An arginine sat at the centre of this binding site, offering both a positive charge to pair with an acid and a long, flat side chain on which an aromatic ring could rest. It belonged to a Holliday junction resolvase, a member of the enzymes that cut four-way DNA junctions, and the binder set against it was a small protein of 92 residues. All the structures were modelled, and the effects on binding were computed estimates that no experiment has yet tested.

Target sequence: MKRSFNRDEFVGSLDSRQKGARYERELARKFRAEGYDARRGQQYCGANGDADVVGLPGIHVEAKRVDRLQLQNAMDQAVRDARPGELPAVFHRKNNCKTLVTMRIDDWFKIYREWEAGNEVD
Starting binder sequence: MSELNKDDYVWLDIGLYKGGELKVYGWALVPKDSKFAKRAVKKLAKLAKKHGATLSVEADPEVSEKALKKWAKKGPAKLRKIMKSFKKVLKQ

A model of the two together, with the target as the first chain:
Amino acid sequence: MKRSFNRDEFVGSLDSRQKGARYERELARKFRAEGYDARRGQQYCGANGDADVVGLPGIHVEAKRVDRLQLQNAMDQAVRDARPGELPAVFHRKNNCKTLVTMRIDDWFKIYREWEAGNEVD
Amino acid sequence: MSELNKDDYVWLDIGLYKGGELKVYGWALVPKDSKFAKRAVKKLAKLAKKHGATLSVEADPEVSEKALKKWAKKGPAKLRKIMKSFKKVLKQ
Repeated sequence: MKRSFNRDEFVGSLDSRQKGARYERELARKFRAEGYDARRGQQYCGANGDADVVGLPGIHVEAKRVDRLQLQNAMDQAVRDARPGELPAVFHRKNNCKTLVTMRIDDWFKIYREWEAGNEVD
Repeated sequence: MSELNKDDYVWLDIGLYKGGELKVYGWALVPKDSKFAKRAVKKLAKLAKKHGATLSVEADPEVSEKALKKWAKKGPAKLRKIMKSFKKVLKQ
């Protein structure tokens, strides 16, 4: 009441030194902008084996913020960690680049066929 | 709705840590000068300290028009839910 908070006063005790954790928050905000109730999945209360970002229905998100990505290893991890019925996807970004999403080709076609079918409506 | 400006808003990501473990997590999109949000954060900080827990708050001003339209009006409700969750976990 006596003084208003500014943006700096909202910053609390937070260790943001890990580049990966910062990227996961960035992804969650991007998913929220698309309308999804998304958040980071790490050490979620009562949760075990959470994706790096949760709240994107049907997708297991593996998030990688590195300049030199071992993409096959990241995909293998996403496949192992995905729950039954989820499509594993690696969201990854290099310095000074936009985020890219990588999926196995068969999983990508599951999405593509639904999008294509929607475009046939007149 | 035409009165909402994305530059007046900020994301808040709020976490409660106890014993080094994240016990409660929530987020909200709120005005930068929100008295309600500031009072809520102060109350959460006092509650966390009283129970030997740590409050984590991250603020991010990168707000898109799409996000503003989707989440701005839900901010108070999301903050109330976070406060309720904190009280529940800390009283166990």

The arginine was Arg32 of the target. Its helix also presented Arg25, Arg29, Ala33 and Glu34, and the loop beyond it ran from Gly35 through Asp37 to Tyr44. In the starting model, the binder's Trp11, Trp27 and Trp71 all lay against Arg32, while its Asp13 formed a salt bridge with it. Each step below was compared with the incumbent, the best design up to that point.

The first step was a single substitution on the binder's second helix, Lys78 to Ile. It ranked worse than the starting design, which remained the incumbent. Lys78 had formed a salt bridge with the target's Asp37. Isoleucine carries no charge, so the loss of that pairing probably contributed, although the variant gave no pose reliable enough to show its own contacts.

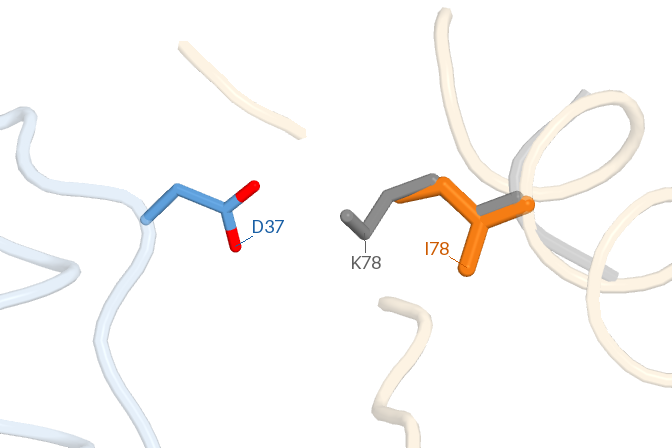
Lys78 to Ile beside the target's Asp37, with the old side chain gray, the new one orange and the target blue, drawn on the earlier pose. Only one of the repeated predictions is pictured each time, with dashes for its possible hydrogen bonds; the discussion ignores those that don't recur across predictions.

The next step combined four substitutions: Glu21 to Gly in a loop, Lys23 to Arg on the second strand, Glu58 to Gln on the third strand, and Lys66 to Arg on the second helix. Predicted affinity was far higher, and the quadruple variant became the incumbent. Gln58 still lay against the target's Arg25 but lost the salt bridge that Glu58 had made. Arg66 kept the salt bridge with Glu34 and the contact with Ala33, while residues 21 and 23 stayed at the fringe of the interface. Elsewhere, the binder's Asp60 gained a salt bridge with Arg25, and the backbone of Tyr25 a hydrogen bond to Gln42. The four changes were made together, so the gain could not be assigned to any one of them.

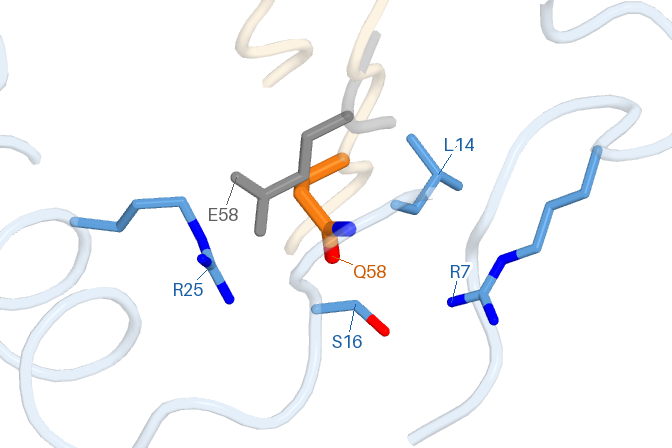
Glu58 to Gln, with the target's Arg7, Leu14, Ser16 and Arg25.

Trp71 to Phe, on the second helix, was then tried alone. The variant was expected to be a weaker binder, and the incumbent stood. Trp71 had covered Arg32, Gly35, Tyr36 and Asp37, and its side chain had formed a hydrogen bond to the backbone of Arg32. Phe71 kept much of the packing but lost touch with Asp37. A phenylalanine side chain cannot form a conventional hydrogen bond, which may explain part of the deficit; the pose also shifted.

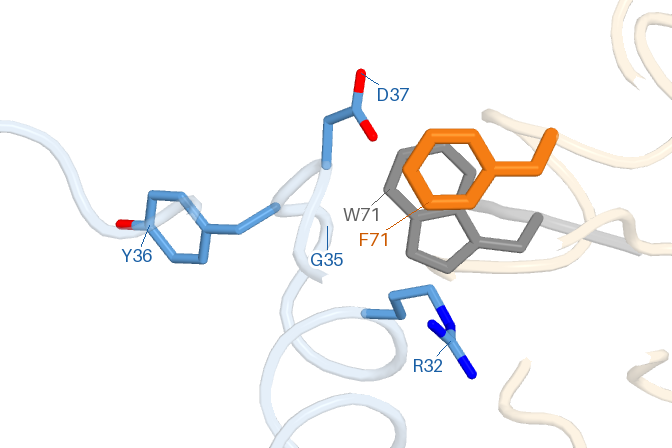
Trp71 to Phe, with the target's Arg32, Gly35, Tyr36 and Asp37.

Another set of four followed: Trp11 to Lys on the first strand, Tyr25 to Glu on the second, Gln58 to Thr on the third, and Arg66 to Glu on the second helix. This combination ranked far worse and was set aside. In the incumbent, Trp11 had rested on Arg29 and Arg32, Tyr25 on Arg39, Arg40 and Gln42, and Gln58 on Arg25, while Arg66 had paired with Glu34. No dependable pose emerged. Two of the new residues would have brought like charges together, Lys11 near the arginines and Glu66 near Glu34, a plausible cause that the combined test could not isolate.

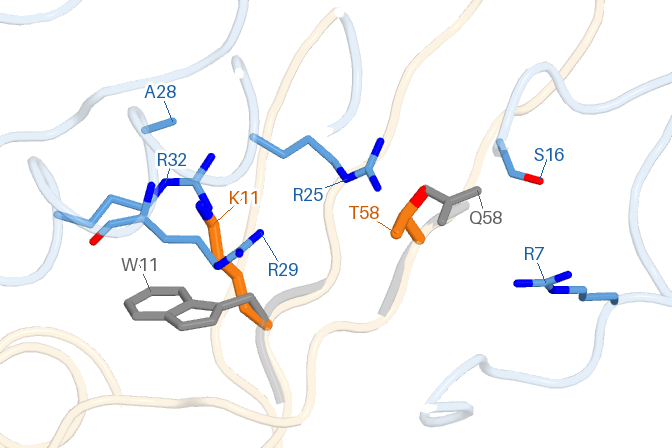
Gln58 to Thr and Trp11 to Lys, drawn on the earlier pose with the target's Arg7, Ser16, Arg25, Ala28, Arg29 and Arg32.

The substitution of Trp27 to Thr, on the second strand, ranked far worse, so the incumbent was unchanged. Trp27 had packed against Arg32 and Asp37, and its side chain had formed hydrogen bonds to Asp37 and to the backbone of Ala38. Threonine is polar but small and has no ring, so it probably could not replace the tryptophan's broad contact. Its own contacts could not be read with confidence.

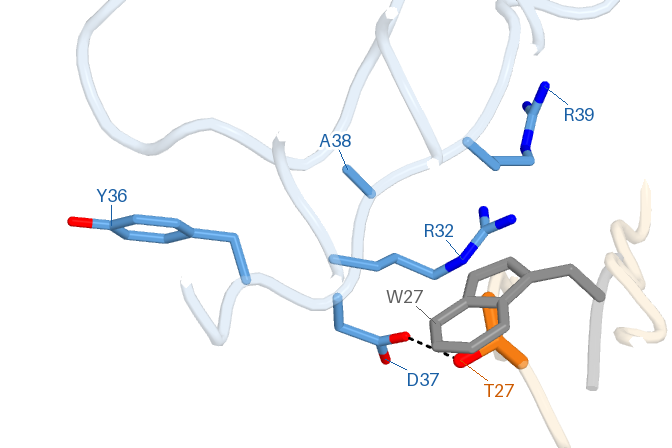
Trp27 to Thr, with the target's Arg32, Tyr36, Asp37, Ala38 and Arg39.

Four substitutions were again made at once: Leu12 to Ile on the first strand, Arg23 to Pro on the second, and Lys32 to Asp and Glu62 to Lys in loops. Predicted affinity was far lower, and the set was not carried forward. Leu12 had packed against the target's Phe5, and Glu62 had formed a salt bridge with Arg29; Arg23 and Lys32 had made only marginal contacts. Lys62 would have set a positive charge near Arg29, which may have hurt, but the separate contributions remained unknown and the variant's pose was unreliable.

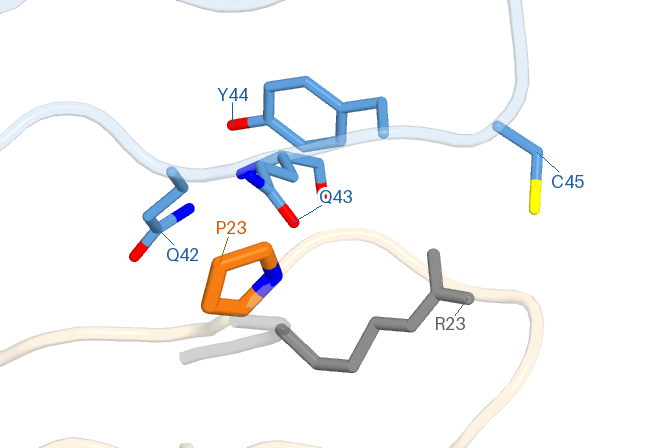
Arg23 to Pro, drawn on the earlier pose with the target's Gln42, Gln43, Tyr44 and Cys45.

Ala67 to Val tested a slightly larger side chain on the second helix. It ranked worse than the incumbent. Both residues lay against the target's Ala33, but the pose moved with valine: Arg66 no longer packed on Ala33, and Asp60 lost its salt bridge with Arg25. The added bulk may have been hard to fit at this close contact.

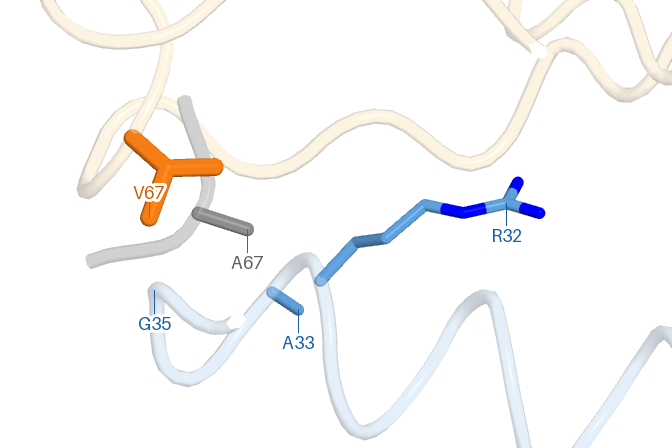
Ala67 to Val, with the target's Arg32, Ala33 and Gly35.

Arg23 to Glu reversed a charge on the second strand, and the result was expected to be a weaker binder. The incumbent was retained. Arg23 had only grazed the target, whereas Glu23 packed against Tyr44 and formed a backbone hydrogen bond to Gln42. Against those gains, Tyr25 lost its own backbone hydrogen bond to Gln42, and Asp60 its salt bridge with Arg25. The contacts alone did not settle why the balance was unfavourable.

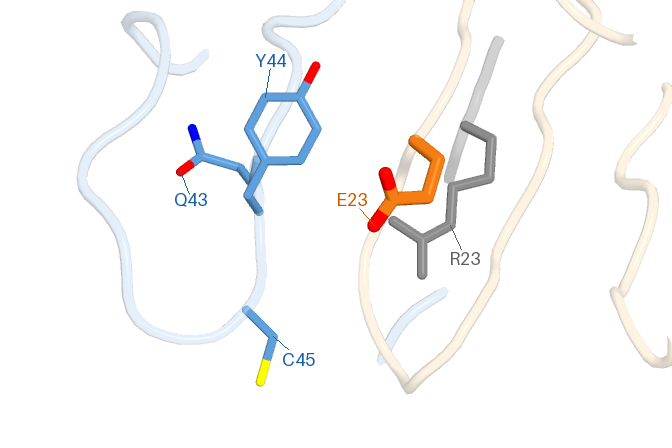
Arg23 to Glu, with the target's Gln43, Tyr44 and Cys45.

On the first strand, Asp13 to Ser ranked far worse and was rejected. Asp13 had packed against Arg25 and formed a salt bridge with Arg32. Serine is polar but uncharged, so the likeliest loss was that charge pairing, though no trustworthy pose was available to confirm it.

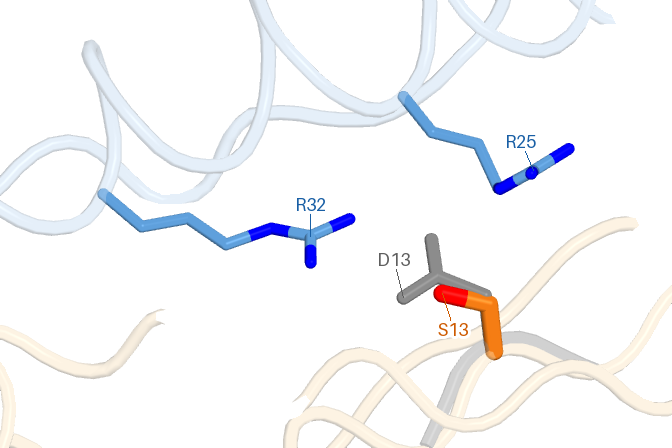
Asp13 to Ser, drawn on the earlier pose with the target's Arg25 and Arg32.

Arg66 to Asn, on the second helix, also had a far lower predicted affinity, leaving the incumbent in place. Arg66 had reached Ala33 and paired with Glu34. Asparagine is shorter and neutral, and so could not have formed the same salt bridge; its pose was too uncertain to interpret further.

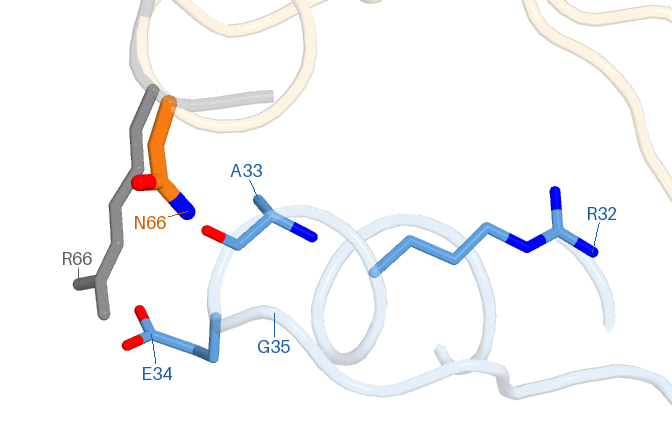
Arg66 to Asn, drawn on the earlier pose with the target's Arg32, Ala33, Glu34 and Gly35.

At position 25, on the second strand, Tyr25 to Trp ranked worse than the incumbent. Tyr25 had packed against Arg39, Arg40 and Gln42. Trp25 kept the contact with Arg40 and the backbone hydrogen bond to Gln42 but lost the packing on the other two residues as the pose shifted. The larger ring was perhaps poorly accommodated there.

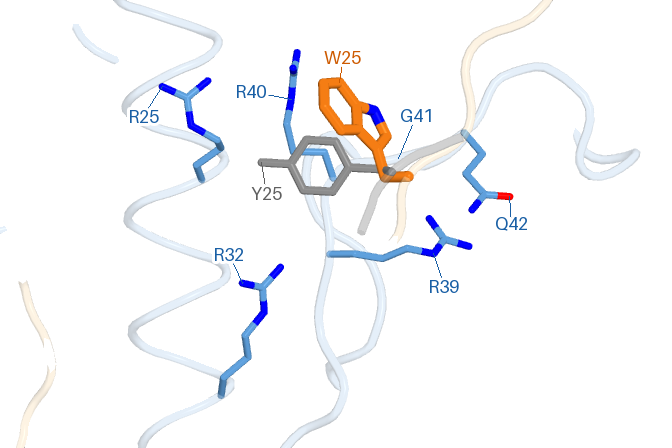
Tyr25 to Trp, with the target's Arg25, Arg32, Arg39, Arg40, Gly41 and Gln42.

Lys70 to His, on the second helix, ranked better and became the new incumbent. Both side chains packed against Gly35, so the local contact changed little. The wider interface rearranged: Asp13 added a salt bridge with Arg29 and Leu22 came to rest on Tyr44, while Asp60 lost its pairing with Arg25. These mixed changes left the cause of the improvement open.

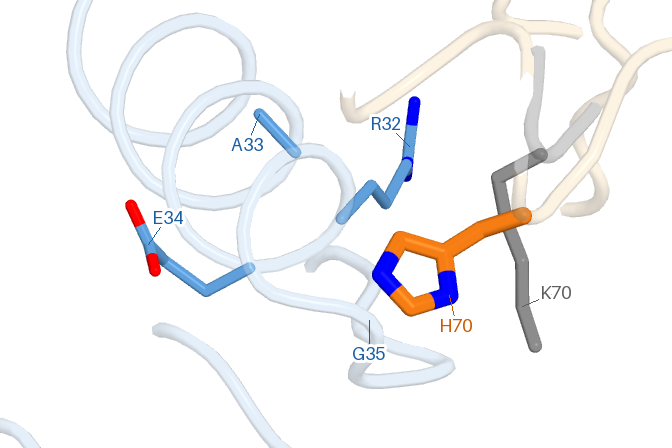
Lys70 to His, with the target's Arg32, Ala33, Glu34 and Gly35.

With His70 in place, Ala67 to Met was tried, and it ranked far worse. Met67 touched Arg29 as well as Ala33, yet the shifted pose lost the salt bridge between Asp13 and Arg29 and the packing of Leu22 on Tyr44. The longer side chain may have displaced the helix from a better fit. The incumbent kept its alanine.

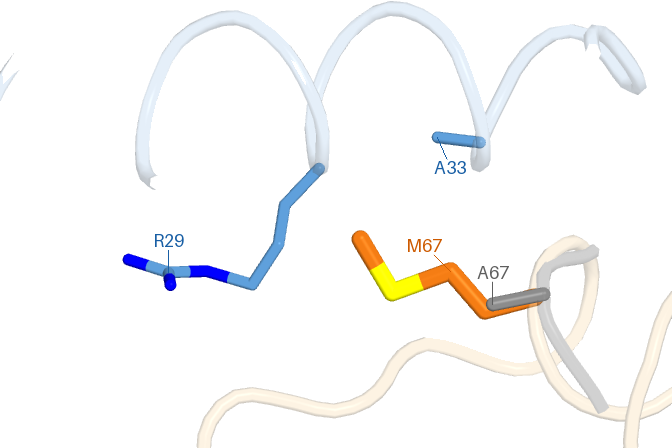
Ala67 to Met, with the old binder laid onto the new pose and the target's Arg29 and Ala33 shown.

The following step joined Asp13 to Thr on the first strand, Leu22 to Ile on the second, Ala59 to Met on the third, and Arg66 to Tyr on the second helix. The combination was expected to be a much weaker binder and was discarded. Asp13 had held salt bridges with Arg29 and Arg32, and Arg66 one with Glu34; Leu22 had packed on Tyr44 and Ala59 on Phe5. Threonine and tyrosine, both normally neutral, would have removed those charge pairs, a likely but unisolated cause. No reliable pose was obtained.

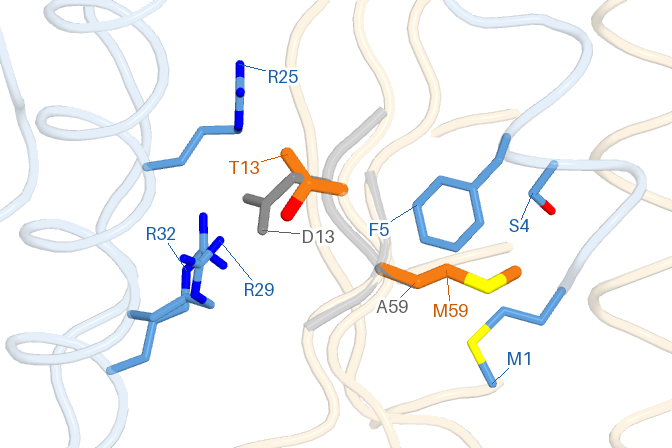
Asp13 to Thr and Ala59 to Met, drawn on the earlier pose with the target's Met1, Ser4, Phe5, Arg25, Arg29 and Arg32.

Trp71 to Asn brought a small polar group to the second helix and ranked far worse, so it went no further. Trp71 had still covered Arg32, Gly35, Tyr36 and Asp37 while forming its hydrogen bond to the backbone of Arg32. Asparagine can form hydrogen bonds but lacks an aromatic surface, which probably mattered here. Its contacts could not be modelled dependably.

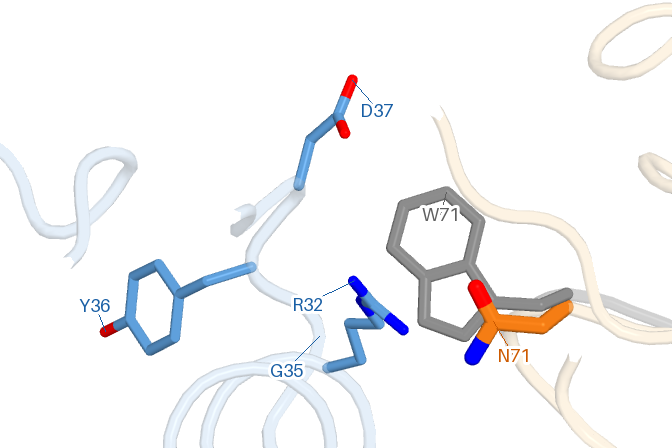
Trp71 to Asn, drawn on the earlier pose with the target's Arg32, Gly35, Tyr36 and Asp37.

Tyr25 to Leu returned to the second strand, and its predicted affinity was higher; leucine was carried into the incumbent. Tyr25 had packed on Arg40, Gly41 and Gln42, with a hydrogen bond to Arg40 and another from its backbone to Gln42. Leu25 held no steady contact with the target. In the shifted pose, however, Leu22 formed backbone hydrogen bonds with Gln43 and Tyr44. That new pairing might have offset the loss, but the contacts did not prove it.

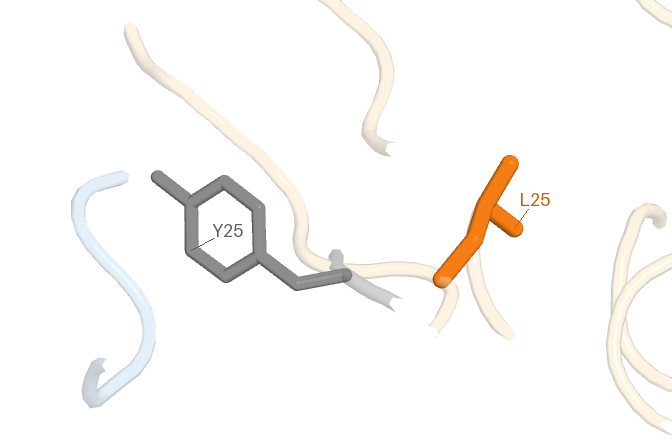
Tyr25 to Leu, with the old binder laid onto the new pose and no target residue close enough to be drawn.

Near the binder's end, Gln92 to Arg left the ranking about the same, and the incumbent was not replaced. Gln92 had packed on Tyr44 and formed a hydrogen bond to it; Arg92 made only slight contact. The near-tie suggested that this peripheral interaction contributed little to the estimate.

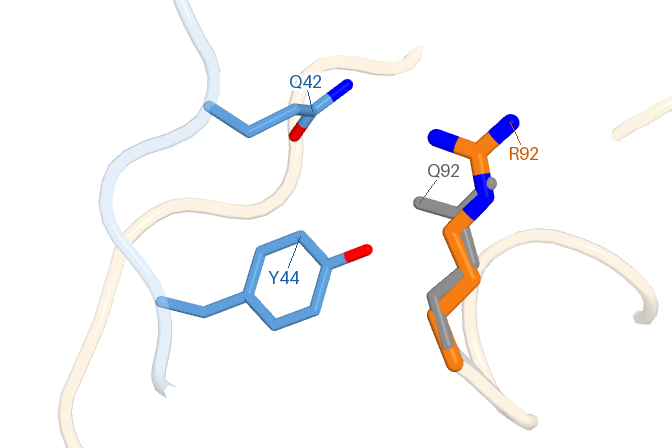
Gln92 to Arg, with the old binder laid onto the new pose and the target's Gln42 and Tyr44 shown.

Trp71 to Phe was repeated in the updated design, where it ranked far worse. Phe71 still packed against Arg32 and Gly35 but lost Tyr36, Asp37 and the side-chain hydrogen bond to the backbone of Arg32. The missing hydrogen bond remained a reasonable partial explanation, and the tryptophan was kept.

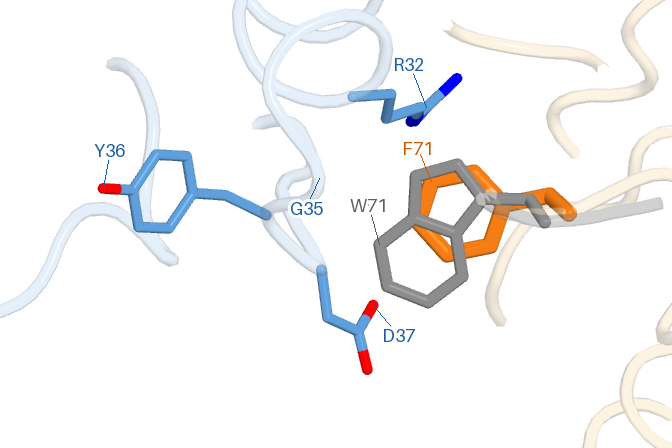
Trp71 to Phe in the updated design, with the target's Arg32, Gly35, Tyr36 and Asp37.

Ala67 to Leu again enlarged the side chain facing Ala33. It was predicted to bind far more weakly, and the incumbent stood. Crowding was again the simplest inference, although no reliable pose showed where the leucine would sit.

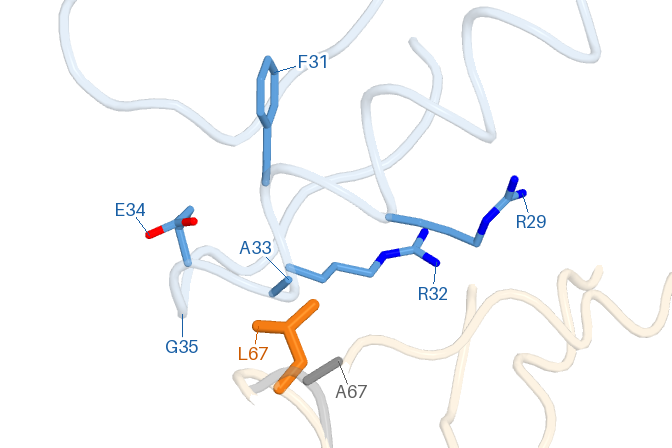
Ala67 to Leu, drawn on the earlier pose with the target's Arg29, Phe31, Arg32, Ala33, Glu34 and Gly35.

The best design overall was therefore the one carrying Gly21, Arg23, Leu25, Gln58, Arg66 and His70. It ranked far better than the starting binder.

Final binder sequence: MSELNKDDYVWLDIGLYKGGGLRVLGWALVPKDSKFAKRAVKKLAKLAKKHGATLSVQADPEVSERALKHWAKKGPAKLRKIMKSFKKVLKQ

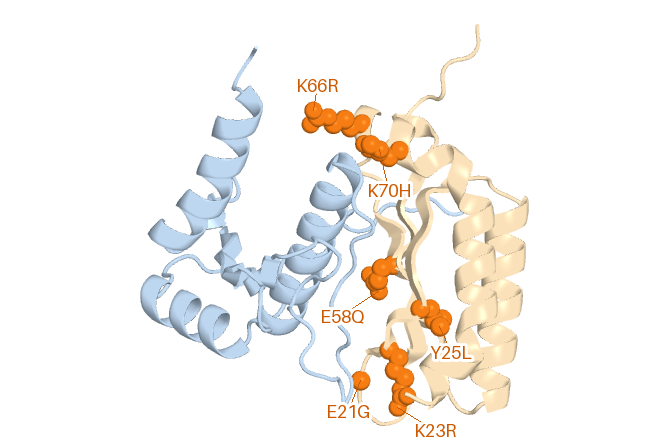
The whole final complex, with the target pale blue, the binder pale orange and the side chains that differ from the start shown as orange spheres.

Taken together, the predictions favored a binder that met the target's arginines with both aromatic surface and negative charge. Trp27 and Trp71 carried much of the interface around Arg32 and Asp37: threonine failed at the first, and phenylalanine and asparagine at the second. Trp11 probably belonged with them, but was replaced only in a group. Asp13 was best kept acidic to face Arg32. Position 66 called for a positive charge opposite Glu34, and Lys78 for the same opposite Asp37. Position 67 needed to stay small, since valine, methionine and leucine all ranked lower than alanine against Ala33. Histidine was preferred to lysine at position 70, and leucine to tyrosine at position 25, where tryptophan had done worse than tyrosine; the contacts explained neither preference fully. Arginine outranked glutamate at position 23, while position 92 tolerated either glutamine or arginine. The value of Gly21 and Gln58 remained tied to the group in which they arrived. What the predictions advised against was neutralizing the charged partners of Arg32, Glu34 and Asp37, trimming the central tryptophans, or adding bulk beside Ala33.